Q: The target is an AMP-binding protein from Pseudomonadota, possibly a single domain of it, and the binder is a 66-residue minibinder.

Target: QHLTLHELVEQHARQIPSATALVYGDQHLSYAELNARANQLAHYLREHGVGPDVLVAICAERSLEMVVALLGVLKAGGAYVPVDPAYPAERIEYMLGDAQPRILLTQHALVDQLPDTQAQVFALDTDWQRIASLPDTNIPVASIGLTPQHLAYVIYTSGSTGKPKG

Starting binder: MLFEINEAMALKIFRDKDGRLKAMIIIYDKDIDPANFDKEDRFKLELNLTEREAKILAKELSEMMQ

This is the structural model for those sequences.
Amino acid sequence: QHLTLHELVEQHARQIPSATALVYGDQHLSYAELNARANQLAHYLREHGVGPDVLVAICAERSLEMVVALLGVLKAGGAYVPVDPAYPAERIEYMLGDAQPRILLTQHALVDQLPDTQAQVFALDTDWQRIASLPDTNIPVASIGLTPQHLAYVIYTSGSTGKPKG
Amino acid sequence: MLFEINEAMALKIFRDKDGRLKAMIIIYDKDIDPANFDKEDRFKLELNLTEREAKILAKELSEMMQ
Repeated sequence: QHLTLHELVEQHARQIPSATALVYGDQHLSYAELNARANQLAHYLREHGVGPDVLVAICAERSLEMVVALLGVLKAGGAYVPVDPAYPAERIEYMLGDAQPRILLTQHALVDQLPDTQAQVFALDTDWQRIASLPDTNIPVASIGLTPQHLAYVIYTSGSTGKPKG
Repeated sequence: MLFEINEAMALKIFRDKDGRLKAMIIIYDKDIDPANFDKEDRFKLELNLTEREAKILAKELSEMMQ
């Protein structure tokens, strides 16, 4: 038996939908709101080719939408590449060039600061209206072909994150 | 038990003060010293776990971190 983070969120959204799931400063999302937003993003990602072994970069300031993005990538069956927006542009360019993600999830304020990339850029805050009509329903695990090994993520470290080499 | 995901996030499995098993995603705030992050009640996603779910998750994370 296997247990994934996004499946736990789905369970809580079913069982305690109005309870607060995510807190950042004064901002809150209930389990239902978190799950629904992550589902909409996951459907968008799937429509654009995201699935097992397909990389999605997340370059966002710490925020509720950063967690939505993480869950959306996991629900889509993709692998995410976290890119700290505070990194020097040269390092961001290297990471994006090396990872070659299909999609780059970011925020409007950061878009003009990002290096050129072949990835599809999606600003979680300002582009959201483009996906707001997509389904907010959970994606069936069987339709993805996801296994615990596909939950792996790519970390680019400046040192000591504890990631195994390889 | 703490699993660092990246520079911005970690996953913690723990018992709260009432003995209930929880999983928590900790999001490091760039404006707060990471050493004090667990003392702030504003950067977290908490998930209730049964004993069985906690065993499965802990086992899977331990195997992944080897």

What is the site like?

A: It spans helices, strands and loops, mixing hydrophobic and polar side chains. Every structure and effect on binding here is a computed guess, presumably a reasonable one, and none is a measurement.

Q: Each round is compared with the parent, the best design so far. What does the binder edit D29M do?

A: D29 is on the third strand, with unknown contacts because the starting binder cannot be placed reliably. Predicted binding is unchanged. The placement stays uncertain with methionine, and the edit is dropped.

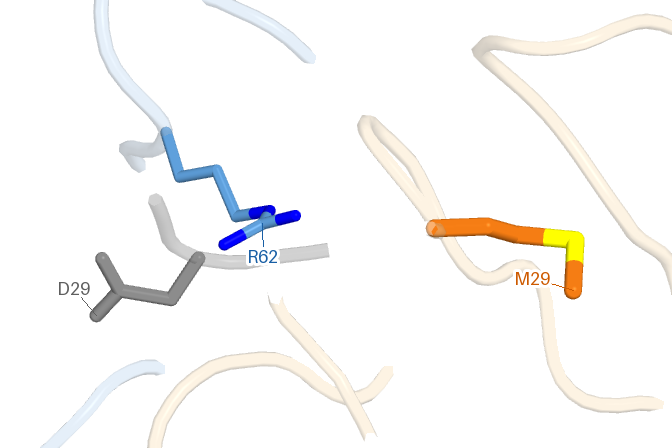
D29M near target R62, with the old binder overlaid on the new pose, the old side chain gray, the new one orange and target residues blue. The close-ups each come from a single predicted structure, whose polar contacts are dashed; the description keeps to bonds found in a majority of the models.

Q: What about E53G/I56V?

A: Both sit in the binder's helix, with no known partners yet. The pair is predicted to impair binding. No dependable pose emerges to explain it, though glycine generally destabilizes helices.

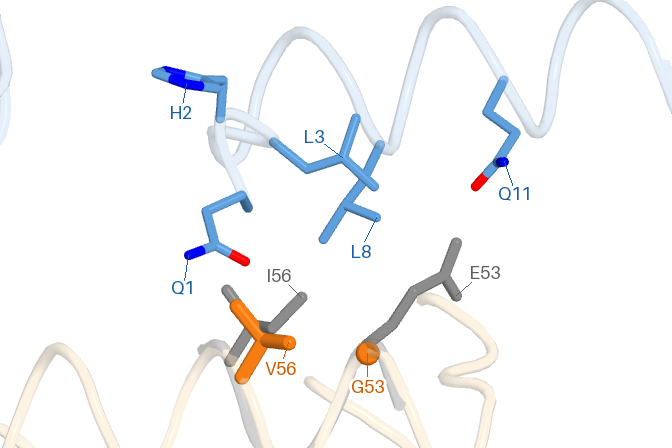
E53G/I56V with target Q1, H2, L3, L8 and Q11.

Q: And I56L/E60F, in the same helix?

A: The contacts of I56 and E60 are likewise unresolved. Predicted binding is reduced. The helix becomes more hydrophobic without settling on the target, and neither edit can be singled out.

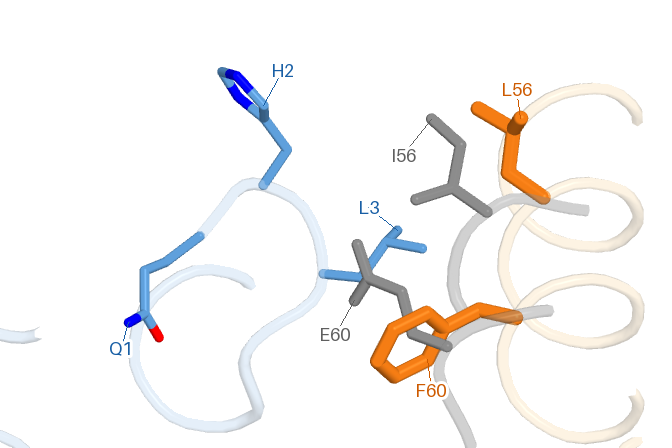
I56L/E60F beside target Q1, H2 and L3.

Q: How does E4N/D41F fare?

A: E4 is on the first strand and D41 in a loop, neither with a known partner. Removing these acids makes no real difference to predicted binding. Neither N4 nor F41 touches the target consistently, and the parent stays.

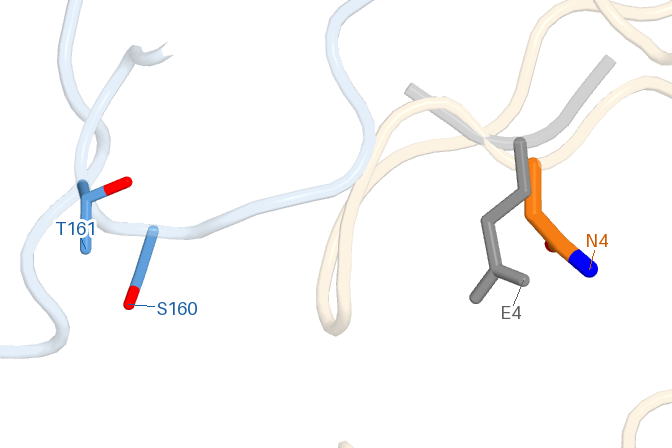
E4N with target S160 and T161.

Q: What happens with N6L/E7V?

A: N6, on the first strand, and E7, in the following loop, have no assignable contacts. These edits are expected to hurt. The pose remains uncertain, leaving the cause open.

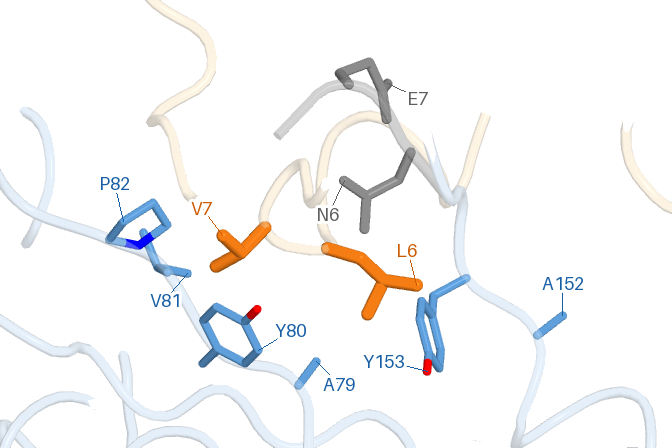
N6L/E7V near target Y80, P82 and A152, with the old binder overlaid on the new pose.

Q: And R42V?

A: R42 lies in the loop before the fourth strand, its contacts also unknown. Predicted binding is improved, and R42V joins the parent. The binder now has a definite placement, with V42 grazing target V23 and Y24. So light a contact suggests that the gain may come from removing a long, charged side chain.

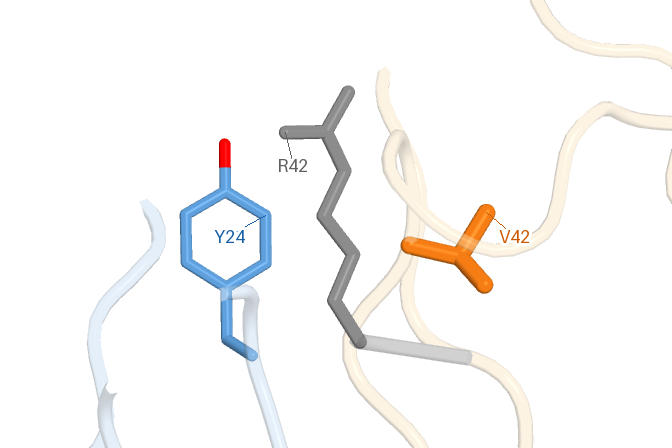
R42V beside target Y24, with the old binder overlaid on the new pose.

Q: What does Y28D/N48Y do to that parent?

A: Y28, on the third strand, makes a backbone hydrogen bond to target R62. N48, on the fourth, makes one to target H12 and also rests against it. The pair is predicted to impair binding. The placement becomes unreliable, perhaps because tyrosine crowds H12 or because aspartate suits a strand poorly.

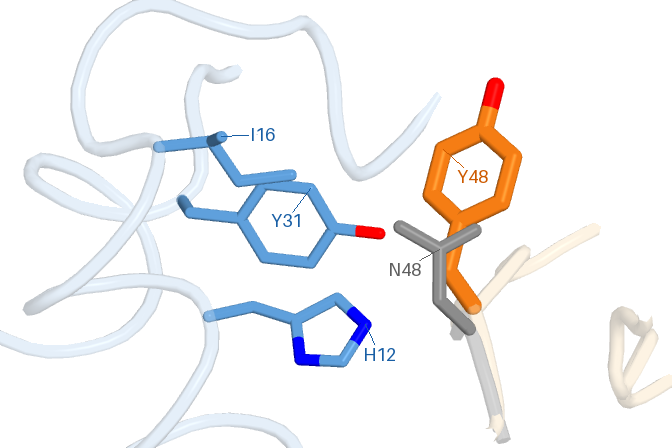
N48Y with target H12, I16 and Y31.

Q: How about E40R/L45V?

A: Loop residue E40 has no consistent partner, while L45, on the fourth strand, lies against target A21. Predicted binding is sharply reduced, and no trustworthy pose remains. Valine may be too short to fill the leucine's space, but the charge reversal could also contribute.

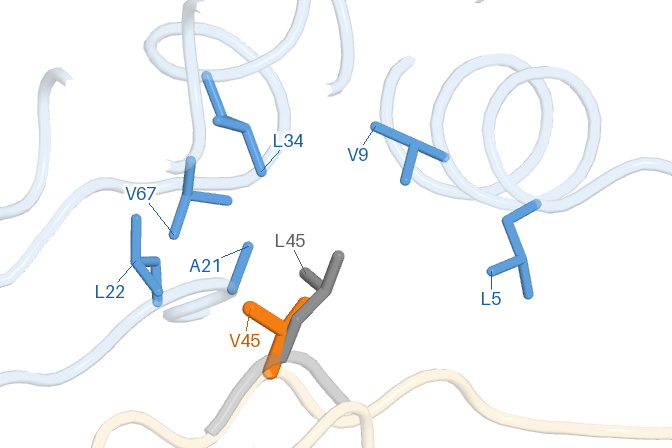
L45V among target L5, V9, A21, L22, L34 and V67.

Q: What comes of K44Y/E60Q?

A: K44, on the fourth strand, pairs backbone to backbone with target V23, and E60 hydrogen-bonds to target H2. Predicted binding is greatly improved, so both edits are carried forward. Y44 keeps the pairing and adds packing against V23. Q60 leans on H2 and hydrogen-bonds to the backbone of target L3. An aromatic ring can cover a valine, and an amide can donate a hydrogen bond where a carboxylate cannot, so either edit could be responsible.

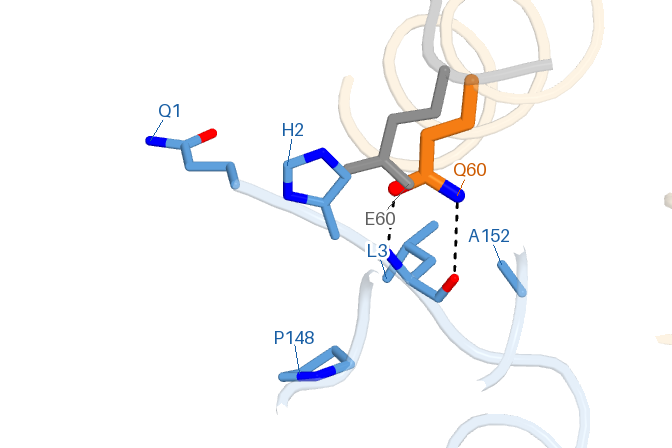
E60Q with target Q1, H2, L3, P148 and A152.

Q: What about N48E alone?

A: N48 still rests on target H12 and makes its backbone hydrogen bond there. This edit is expected to hurt. E48 keeps the bond but loses the packing, and binder I56 loses its hold on target Q1. The compact, neutral asparagine probably fits better beside the histidine.

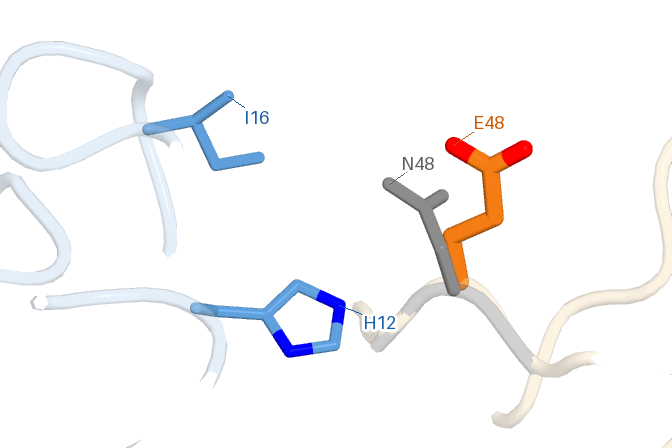
N48E beside target H12 and I16.

Q: And N48I/Q60N?

A: The parent has N48 on target H12, and Q60 on target H2 and L3. Predicted binding is reduced. I48 retains only the backbone bond, while N60 merely brushes L3. Asparagine is one carbon shorter than glutamine and may not reach, although the loss at position 48 could matter too.

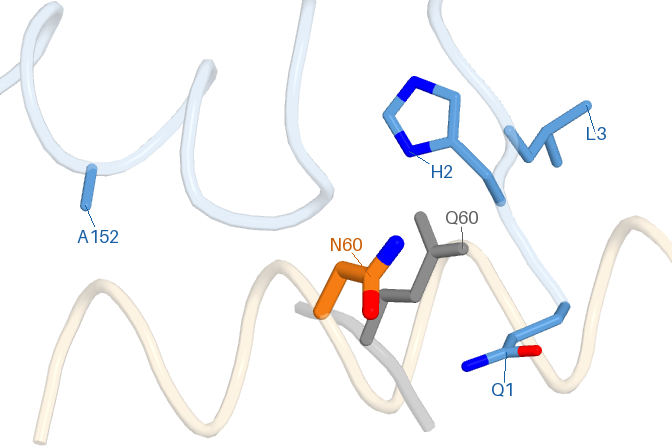
Q60N with target Q1, H2, L3 and A152.

Q: What does M64V do?

A: M64, late in the helix, sits against target Y156. Predicted binding is unchanged, so methionine stays. V64 meets target A152 instead, and binder I56 loses its packing on target L3. The position seems to tolerate either hydrophobic side chain.

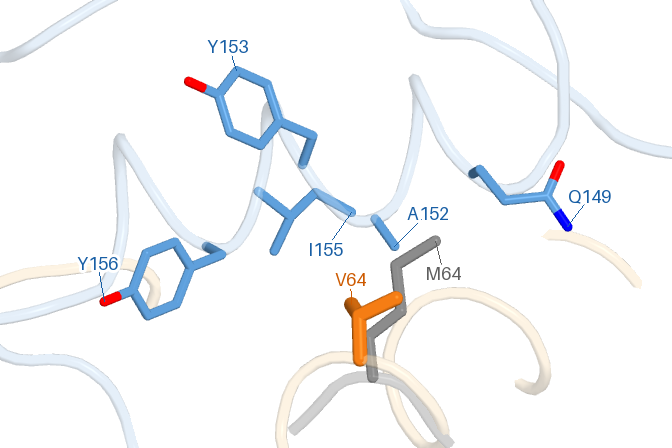
M64V near target A152, Y153 and Y156.

Q: How does A8W/L11I turn out?

A: Loop residue A8 only grazes target R62, and L11, on the second strand, has no lasting contact. The pair is predicted to improve binding and enters the parent. W8 spreads over target R62, M66, Y80 and P82, and I11 brushes target L5, though binder M9 comes off target L70. The broad indole plausibly suits this largely hydrophobic patch, but the round does not separate the edits.

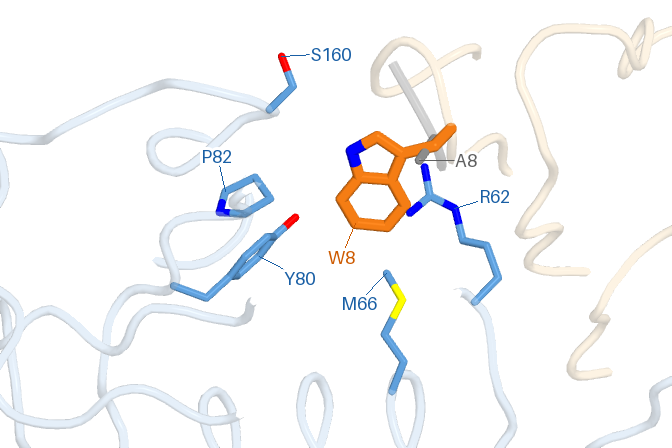
A8W with target R62, M66, Y80 and P82.

Q: And F43V?

A: F43, on the fourth strand, presses against target Y24, R62, S63 and L64. The edit is expected to help, and it is kept. V43 holds those contacts except L64, while binder W8 stops packing against R62. Lost contacts do not explain a gain, but valine favors strands and may sit more easily here than a bulky ring.

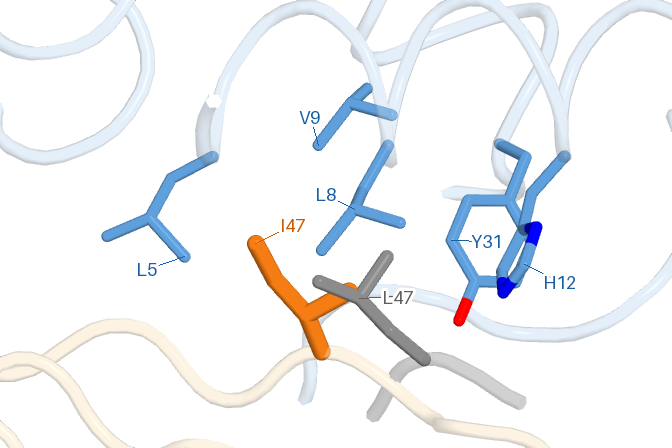
L47I with target L5, L8, V9, H12 and Y31.

Q: What about W8N/E46L?

A: W8 covers target M66, Y80 and P82. E46, on the fourth strand, pairs with the backbone of target A21 and makes a backbone hydrogen bond to target Y31. Predicted binding is unchanged, and the parent stands. L46 keeps those bonds, which need no particular side chain. N8 only skims target D84, but binder E7 gains a hydrogen bond to target Y87 and binder V43 reaches target L22. These gains, or the leucine itself, may offset losing the indole.

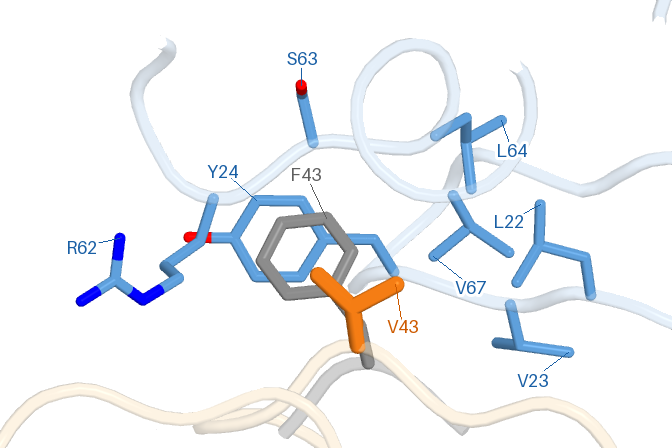
F43V among target Y24, R62, S63 and L64.



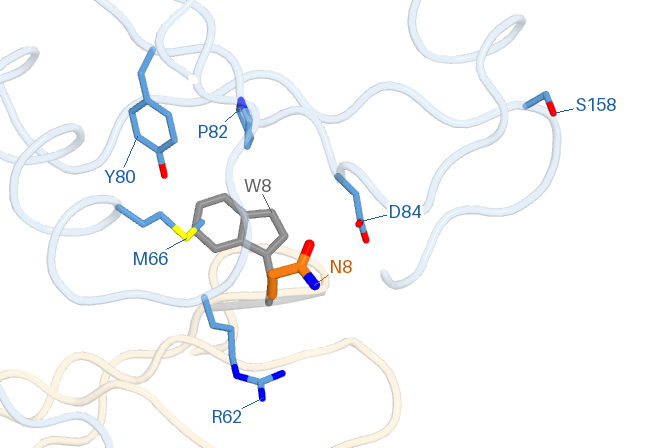
W8N near target M66, Y80, P82 and D84.

Q: What of V42W/L47I, the round that falls between A8W/L11I and F43V?

A: In its parent, which still has F43, V42 lightly touches target V23 and Y24, and L47, on the fourth strand, nestles against target L8, V9 and H12. Predicted binding is greatly reduced, and neither edit is kept. The binder can no longer be placed reliably. Tryptophan may be too large at 42, or isoleucine's branching may fit the target helix badly.

Q: Returning to the parent with V43, what does Y28E do?

A: Y28 now makes only glancing contact with target R62. The edit is predicted to impair binding. E28 touches R62 just as lightly, with no salt bridge. Binder E7, W8 and I27 gain contacts with target Y87, D84 and R62 respectively, so the interface does not explain the loss. Tyrosine may support the binder's own fold.

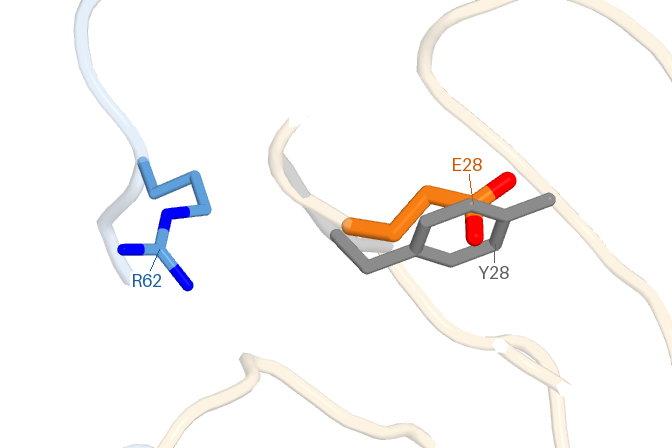
Y28E beside target R62.

Q: How about I27W/N48Q?

A: I27, on the third strand, lies against target M66, and N48 against target H12. Predicted binding holds level, so neither edit is adopted. W27 extends over target M66, V67 and L70, and binder L45 reaches target L5. However, Q48 keeps only the backbone bond to H12, binder W8 leaves M66, and binder L47 leaves target V9. Gains and losses may cancel.

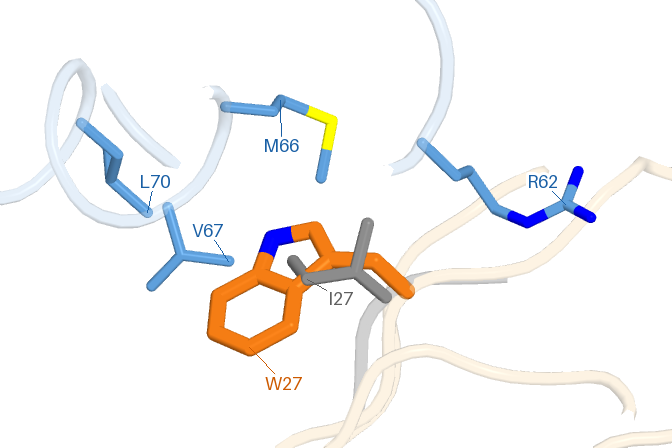
I27W with target R62, M66, V67 and L70.

Q: And V42L/V43I?

A: V42 skims target V23 and Y24, while V43 sits against target Y24, R62 and S63. Enlarging both is expected to hurt. L42 touches as lightly as before, and I43 adds target L22. The contacts give no clear cause, though the result fits a preference for small side chains here.

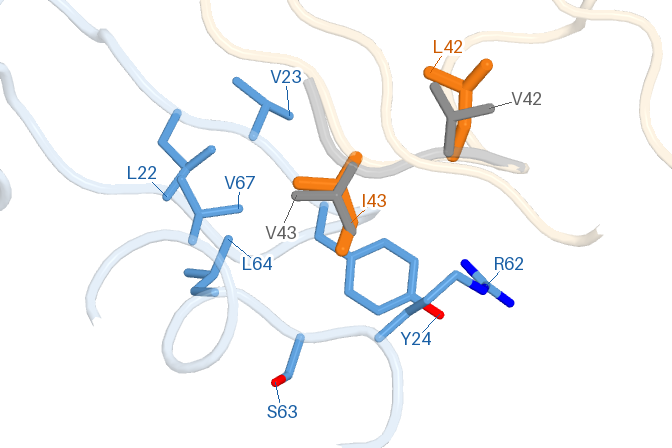
V42L/V43I among target L22, V23, Y24, R62 and S63.

Q: Which design comes out best overall?

A: The one carrying A8W/L11I/R42V/F43V/K44Y/E60Q. Its predicted binding is greatly improved over the start, and its interface is modelled with confidence.

Final binder: MLFEINEWMAIKIFRDKDGRLKAMIIIYDKDIDPANFDKEDVVYLELNLTEREAKILAKQLSEMMQ

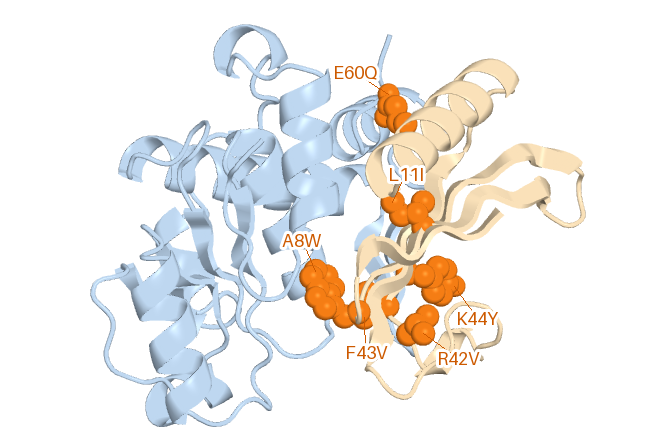
The final complex, with the target pale blue, the binder pale orange and side chains that differ from the start as orange spheres.

Q: What does this target want from a binder?

A: The predictions favor a strand that pairs with the target's own, through the backbones of binder Y44 and E46 against target V23 and A21. Around that pairing they favor small valines at 42 and 43, leucine at 45 against target A21, leucine at 47 against target L8, V9 and H12, and asparagine at 48 beside H12.

On one flank, binder E53, I56 and Q60 hold the target's first residues, with glutamine long enough to bond to the backbone of L3, while position 64 accepts methionine or valine. Elsewhere, binder I25 meets target L5, binder I27 and W8 cover the patch around target M66, and binder D29 forms a salt bridge with target R62. Y44 and Q60 are favored as a pair, as are W8 and I11, although W8 appears replaceable when E46L accompanies the change.

The predictions argue against glutamate at 28 or 48 and phenylalanine at 43. Less certainly, since the evidence comes mostly from paired edits, they discourage bulk at 42, shortening 45 or 60, altering the branching at 47, and glycine in the helix.